# Reviewing nanobody edits against an archaeal glutamine amidotransferase domain

This site on an archaeal glutamine amidotransferase domain-containing protein mixes aromatic and aliphatic side chains with glutamate, arginine and lysine. A binder has to cover the nonpolar surface without leaving the neighbouring charges cut off from both water and a partner.

Target sequence: MDENVLVLNVCKERLHGLEFVRPVEEILRQSKLDHETCHYKQLTERILNRCTHMIICGTSLRDNHFIEDVDKFRWLFDNFPDKPVLGICAGMQIIGVTFGEKLKKNQEIGYYHEKVSEDFLGLEKDFDEGEYEVWHLHNSYVDFSENAWKIFMRSSDAVHIPQAVKHKEKKIYGVLFHPEVRQKEMILEFVKNG

Starting nanobody (VHH) sequence: EVQLLESGGGEVQPGGSLRLSCAASGFTLSDYWMSWYRQAPGKQREWVSTILGLGTTYYAESVKGRFTISRDNAKNTLYLQMSSLRAEDTAVYYCAKEPGGLEATVSDLGDVYWGQGTLVTVKP

All structures and binding outcomes here were computed, and none was measured experimentally. Residues are numbered sequentially along each chain, without an antibody numbering scheme.

## E98L

The first candidate put leucine in place of the binder's E98, a CDR3 residue that formed a salt bridge with target R182 and lay against target Y111, hydrogen-bonding to it.

Predicted affinity fell sharply, and the starting design was kept. The candidate could not be placed on the target with confidence. Leucine has neither a charge nor a side-chain hydrogen-bond acceptor, so it probably left both target residues without their polar partner.

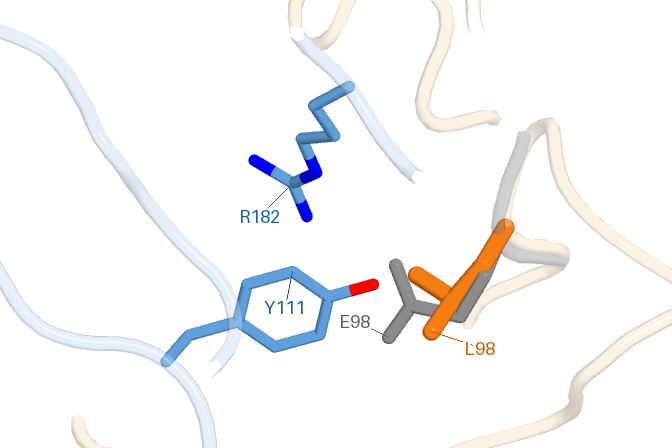
E98L is laid onto the earlier design's pose near target Y111 and R182, with the old side chain gray, the new one orange and target residues blue. Dashes in these pictures mark polar contacts in a single prediction; the description keeps to bonds found in a majority of the models.

## G53S/L109S

Two binder positions changed together. G53 in CDR2 had only grazed target E19, while L109 in CDR3 had rested against target K184 and E185.

The pair came out ahead in the prediction and became the best design so far. S53 made a backbone hydrogen bond to E19. S109 hydrogen-bonded to the target backbone at R182 and K184 and stayed in contact with K184. A small hydroxyl may suit this charged edge better than leucine, but neither edit was tested alone, so the credit could not be divided.

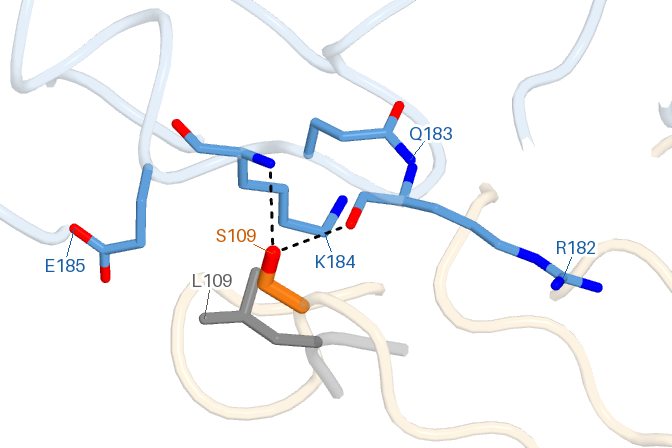
L109S is shown with target R182, Q183, K184 and E185.

## L54V

Binder L54 in CDR2 was shortened to valine. The leucine had nestled against target L18 and E19 and made a backbone hydrogen bond to E19.

This candidate was expected to be a much weaker binder and was dropped. No reliable bound arrangement emerged. Valine is also hydrophobic, but it is shorter and branches closer to the backbone, so it may have fallen short of L18 or distorted the loop.

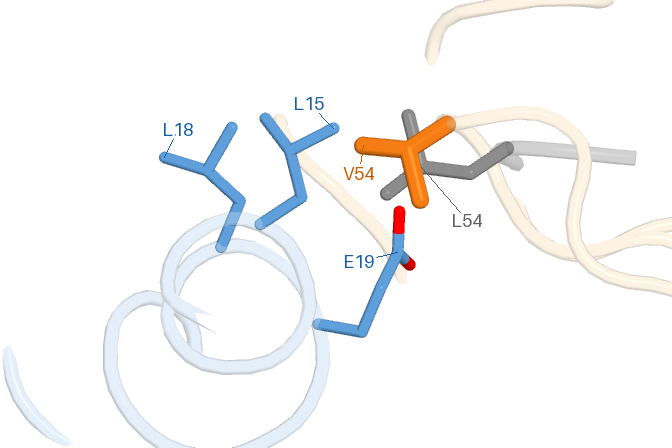
L54V is shown beside target L15, L18 and E19.

## L52K

Lysine replaced binder L52, a CDR2 residue that leaned on target E19.

Predicted affinity was essentially unchanged, and leucine stayed. K52 formed a salt bridge with E19 and touched target W135, while binder Q44 gained contact with target H113. However, E19 lost its hydrogen bonds to binder W33 and the L54 backbone, along with its packing against L54. The new charge pair seems to have been offset by the interactions it displaced.

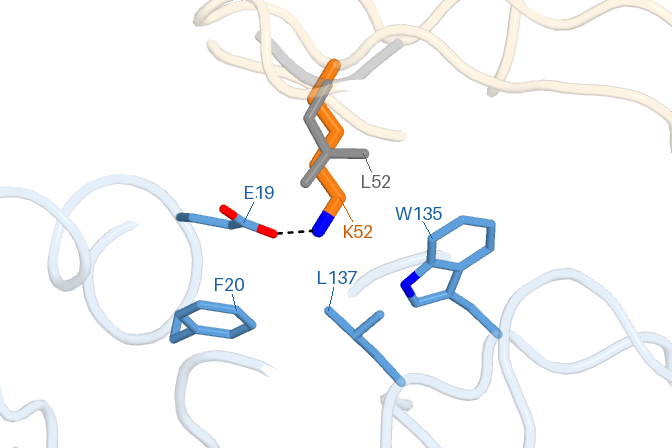
L52K is shown among target E19, F20, W135 and L137.

## W33I

In CDR1, binder W33 became isoleucine. The tryptophan had covered target W135 and V181 and hydrogen-bonded to target E19.

The candidate underperformed by a wide margin in silico, so W33 was retained. Its position on the target was too uncertain to assign contacts. Isoleucine probably could not fill the space left by the broad indole ring, and its side chain cannot donate a hydrogen bond.

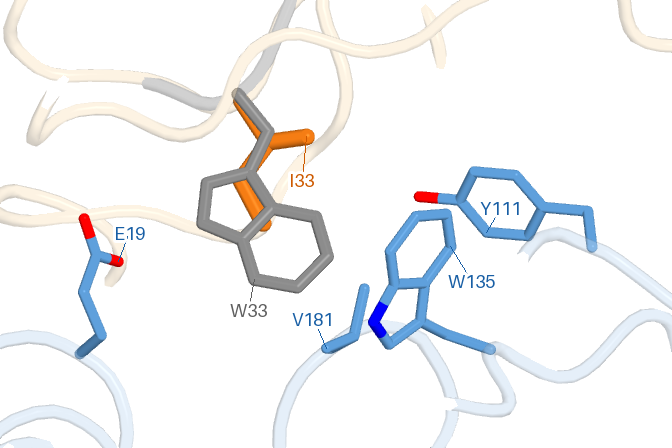
W33I is laid onto the earlier design's pose near target E19, Y111, W135 and V181.

## V112P

Proline was introduced at binder V112, a CDR3 residue that only brushed target R182.

Predicted affinity rose, and the edit joined G53S/L109S in the best design so far. P112 sat more fully against R182. Its compact ring may have fitted the arginine more closely, and because proline restricts the backbone, it may also have steadied the loop.

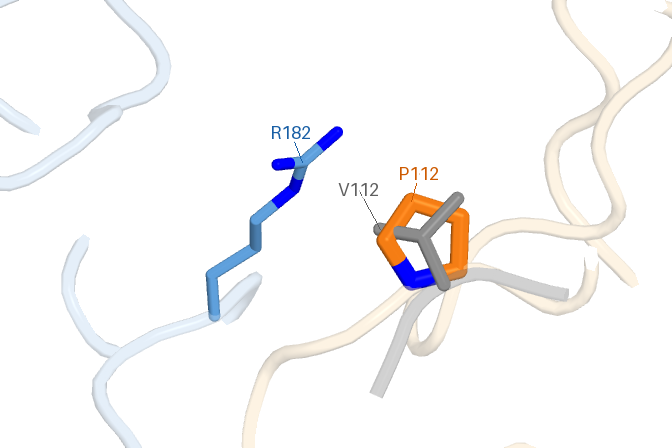
V112P is shown next to target R182.

## S109I

Binder S109, which by this stage had only marginal contact with target R182, was changed to isoleucine.

The edit was expected to reduce affinity and was not kept. The isoleucine found no lasting contact with the target. As with the earlier leucine, a larger hydrophobic group may have been ill suited to this polar edge, although such sparse contacts did little to explain the result.

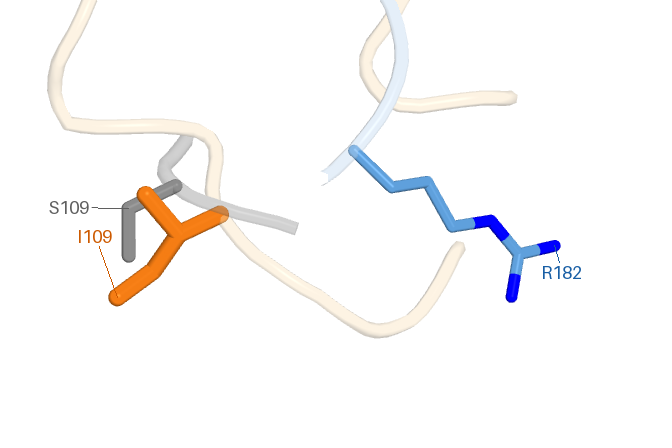
S109I is shown with target R182.

## P112Y

This candidate exchanged binder P112, which lay against target R182, for tyrosine.

It came out far behind in the prediction, and proline remained. Y112 kept the contact with R182 and added a hydrogen bond to it, but binder P99 lost its own contact with that arginine. The bulky ring may have disturbed how CDR3 sat around R182, at a cost greater than the new bond could repay.

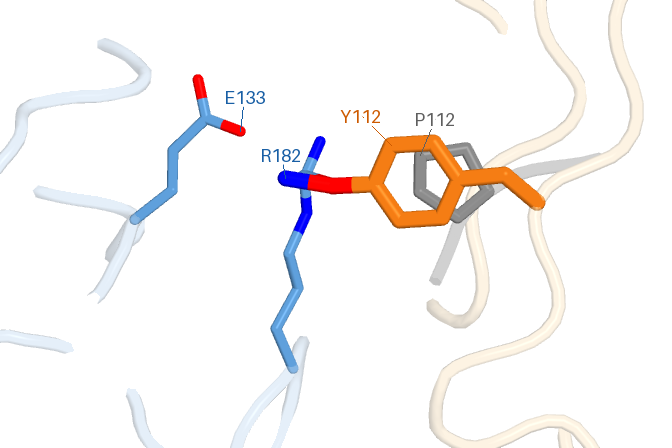
P112Y is shown near target E133 and R182.

## G100A

Binder G100 in CDR3, scarcely within reach of target V181, gained a methyl group by becoming alanine.

The candidate outperformed the best design so far in silico and took its place. A100 now pressed against V181. The methyl probably filled a small nonpolar gap, and replacing a flexible glycine may also have lowered the cost of ordering the loop.

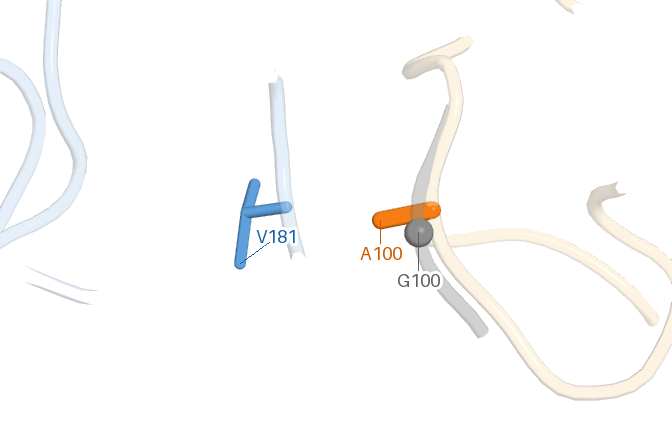
G100A is shown beside target V181.

## L54D/E98R

Aspartate replaced binder L54, which contacted target L18 and E19. At the same time, arginine replaced binder E98, the partner of target Y111 and R182.

Predicted affinity fell steeply, and both edits were discarded. No dependable complex was obtained. Each edit would have brought like charges together, D54 near E19 and R98 near R182. Either could account for the loss, and both removed side chains whose earlier replacement had already been costly in the prediction.

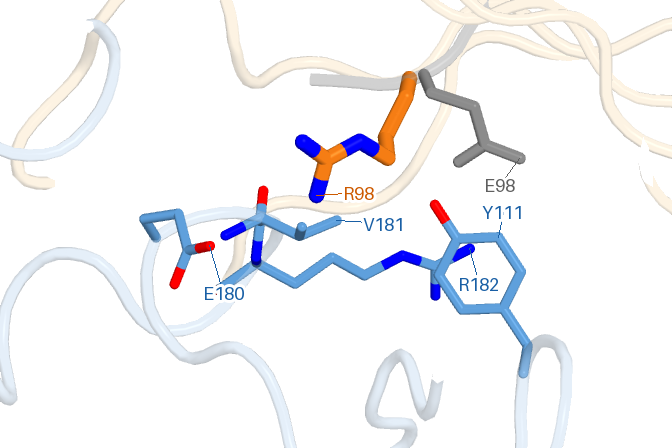
E98R is laid onto the earlier design's pose near target Y111, E180, V181 and R182.

## V106M

Methionine replaced binder V106 in CDR3. The valine had sat against target I27 and Q30, with a backbone hydrogen bond to Q30.

The candidate came out about level in the prediction, so valine was kept. M106 preserved the backbone bond and the I27 contact, and it traded packing against Q30 for target K184 and L188. This helical surface appeared to accept either hydrophobic shape, with no net benefit from the longer reach.

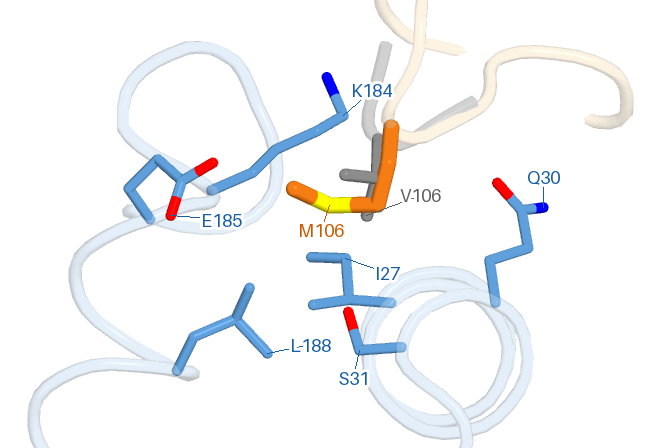
V106M is shown among target I27, Q30, S31, K184, E185 and L188.

## A104H

Binder A104, a CDR3 residue in glancing contact with target Q30, became histidine.

The result was expected to be a weaker binder and was set aside. H104 nevertheless reached target P23, E26 and K184 and made a backbone hydrogen bond to Q30. These added contacts did not explain the decline. One possibility is that stripping water from the histidine and its charged neighbours cost more than the packing returned.

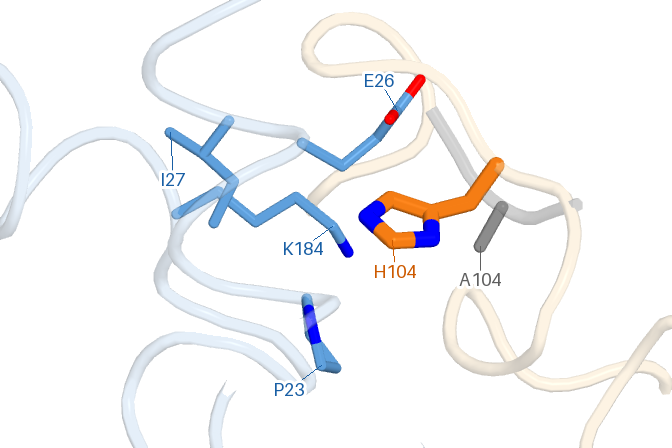
A104H is shown with target P23, E26, I27 and K184.

## T50V/T105I

Two binder threonines were replaced by nonpolar residues. T50 in CDR2 had touched target W135, and T105 in CDR3 had touched target Q30.

Together the edits were expected to reduce affinity greatly, and neither was carried forward. V50 and I105 met the same target residues as before, so the contacts offered no explanation. One or both hydroxyls may have supported the binder's own structure or its hydration, but the paired change could not show which.

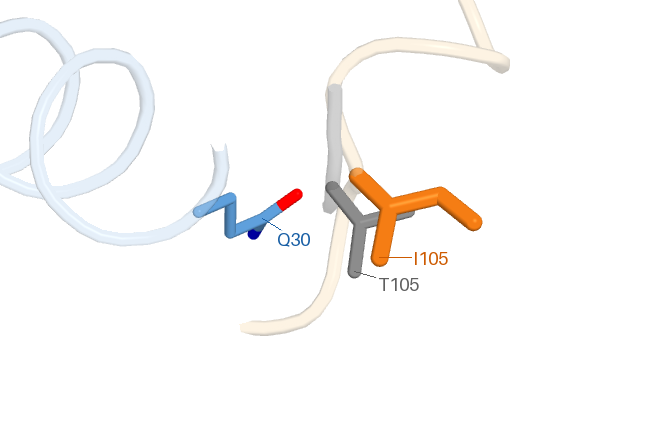
T105I is shown against target Q30.

## S53G/P112V

This candidate returned two binder positions to their starting residues. S53 no longer had a consistent target contact, while P112 still rested on target R182.

Predicted affinity held roughly steady, and the best design so far kept S53 and P112. G53 likewise had no stable target contact, and V112 lay against R182. Binder S109 regained its hydrogen bond to the R182 backbone and its contact with target K184, which may have compensated. With S109 and A100 present, the S53/P112 pair appeared dispensable, so proline's earlier advantage may have depended on its surroundings.

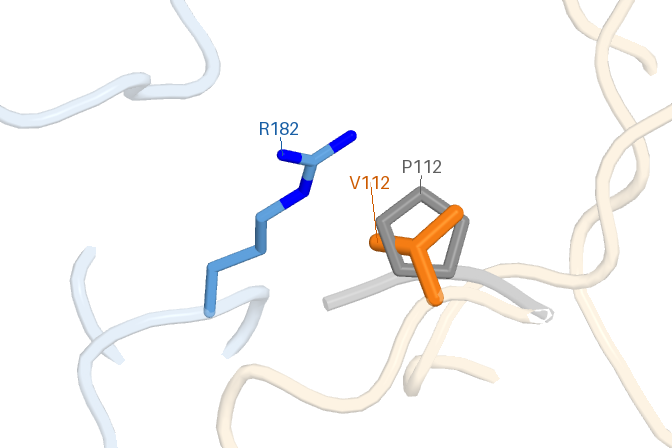
P112V is shown next to target R182.

## Y58F

Changing binder Y58 to phenylalanine removed the hydroxyl from a CDR2 ring that lay across target I109, W135 and L137.

The candidate underperformed in silico, and tyrosine was retained. F58 touched the same residues, leaving the loss unexplained by contacts. The hydroxyl may have helped orient the ring or interacted favourably with water.

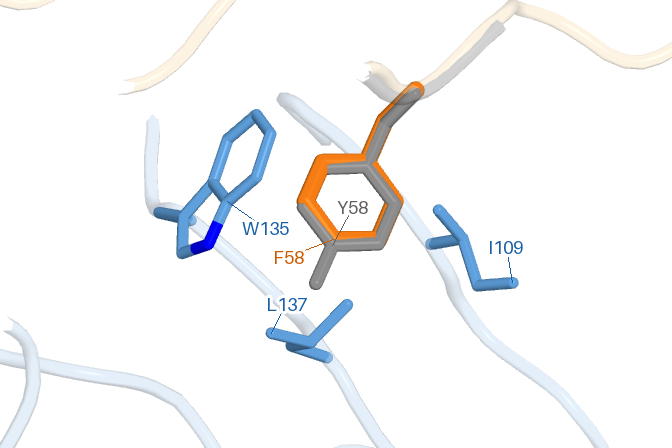
Y58F is shown with target I109, W135 and L137.

## G53S/G100A/L109S/V112P

The best design overall was the one established by G100A, which also carried G53S, L109S and V112P. It was expected to be a much stronger binder than the starting nanobody, and its interface was modelled with confidence.

Final sequence: EVQLLESGGGEVQPGGSLRLSCAASGFTLSDYWMSWYRQAPGKQREWVSTILSLGTTYYAESVKGRFTISRDNAKNTLYLQMSSLRAEDTAVYYCAKEPAGLEATVSDSGDPYWGQGTLVTVKP

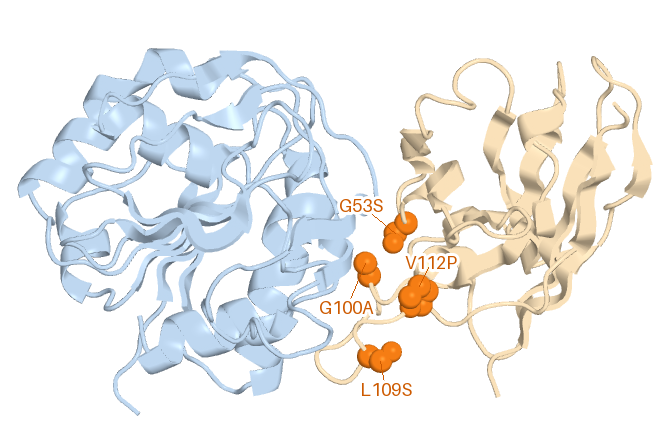
The whole final complex is shown with the target pale blue, the binder pale orange and side chains that differ from the start as orange spheres.

## What this target wants from a binder

The predictions favoured aromatic cover for the nonpolar surface around target W135. In the final model, binder W33 covered W135 and V181, and binder Y58 met target I109, W135 and L137. Framework W47, which was never edited, spanned target I109, G110, Y111 and W135. Near target L18 and E19, leucine was preferred at binder position 54.

Target Y111 and R182 were best served by glutamate at binder position 98, with framework Y37 also hydrogen-bonding to R182. Nearby, the predictions favoured small binder side chains: alanine at 100 against target V181, proline or valine at 112, and serine at 109, although that serine had no firm target contact in the final model. Binder position 106 accepted valine or methionine against target I27, and position 52 accepted leucine or lysine beside target E19.

The predictions argued against shrinking binder W33 or L54, removing the charge of E98, or adding bulk at 104, 109 or 112. They also disfavoured the paired edits that put like charges beside target E19 and R182, and the loss of hydroxyls from binder Y58 or from T50 and T105 together. An added salt bridge, hydrogen bond or wider footprint did not reliably raise predicted affinity, and the modelled gains came from small side chains placed around the existing aromatic and charged anchors.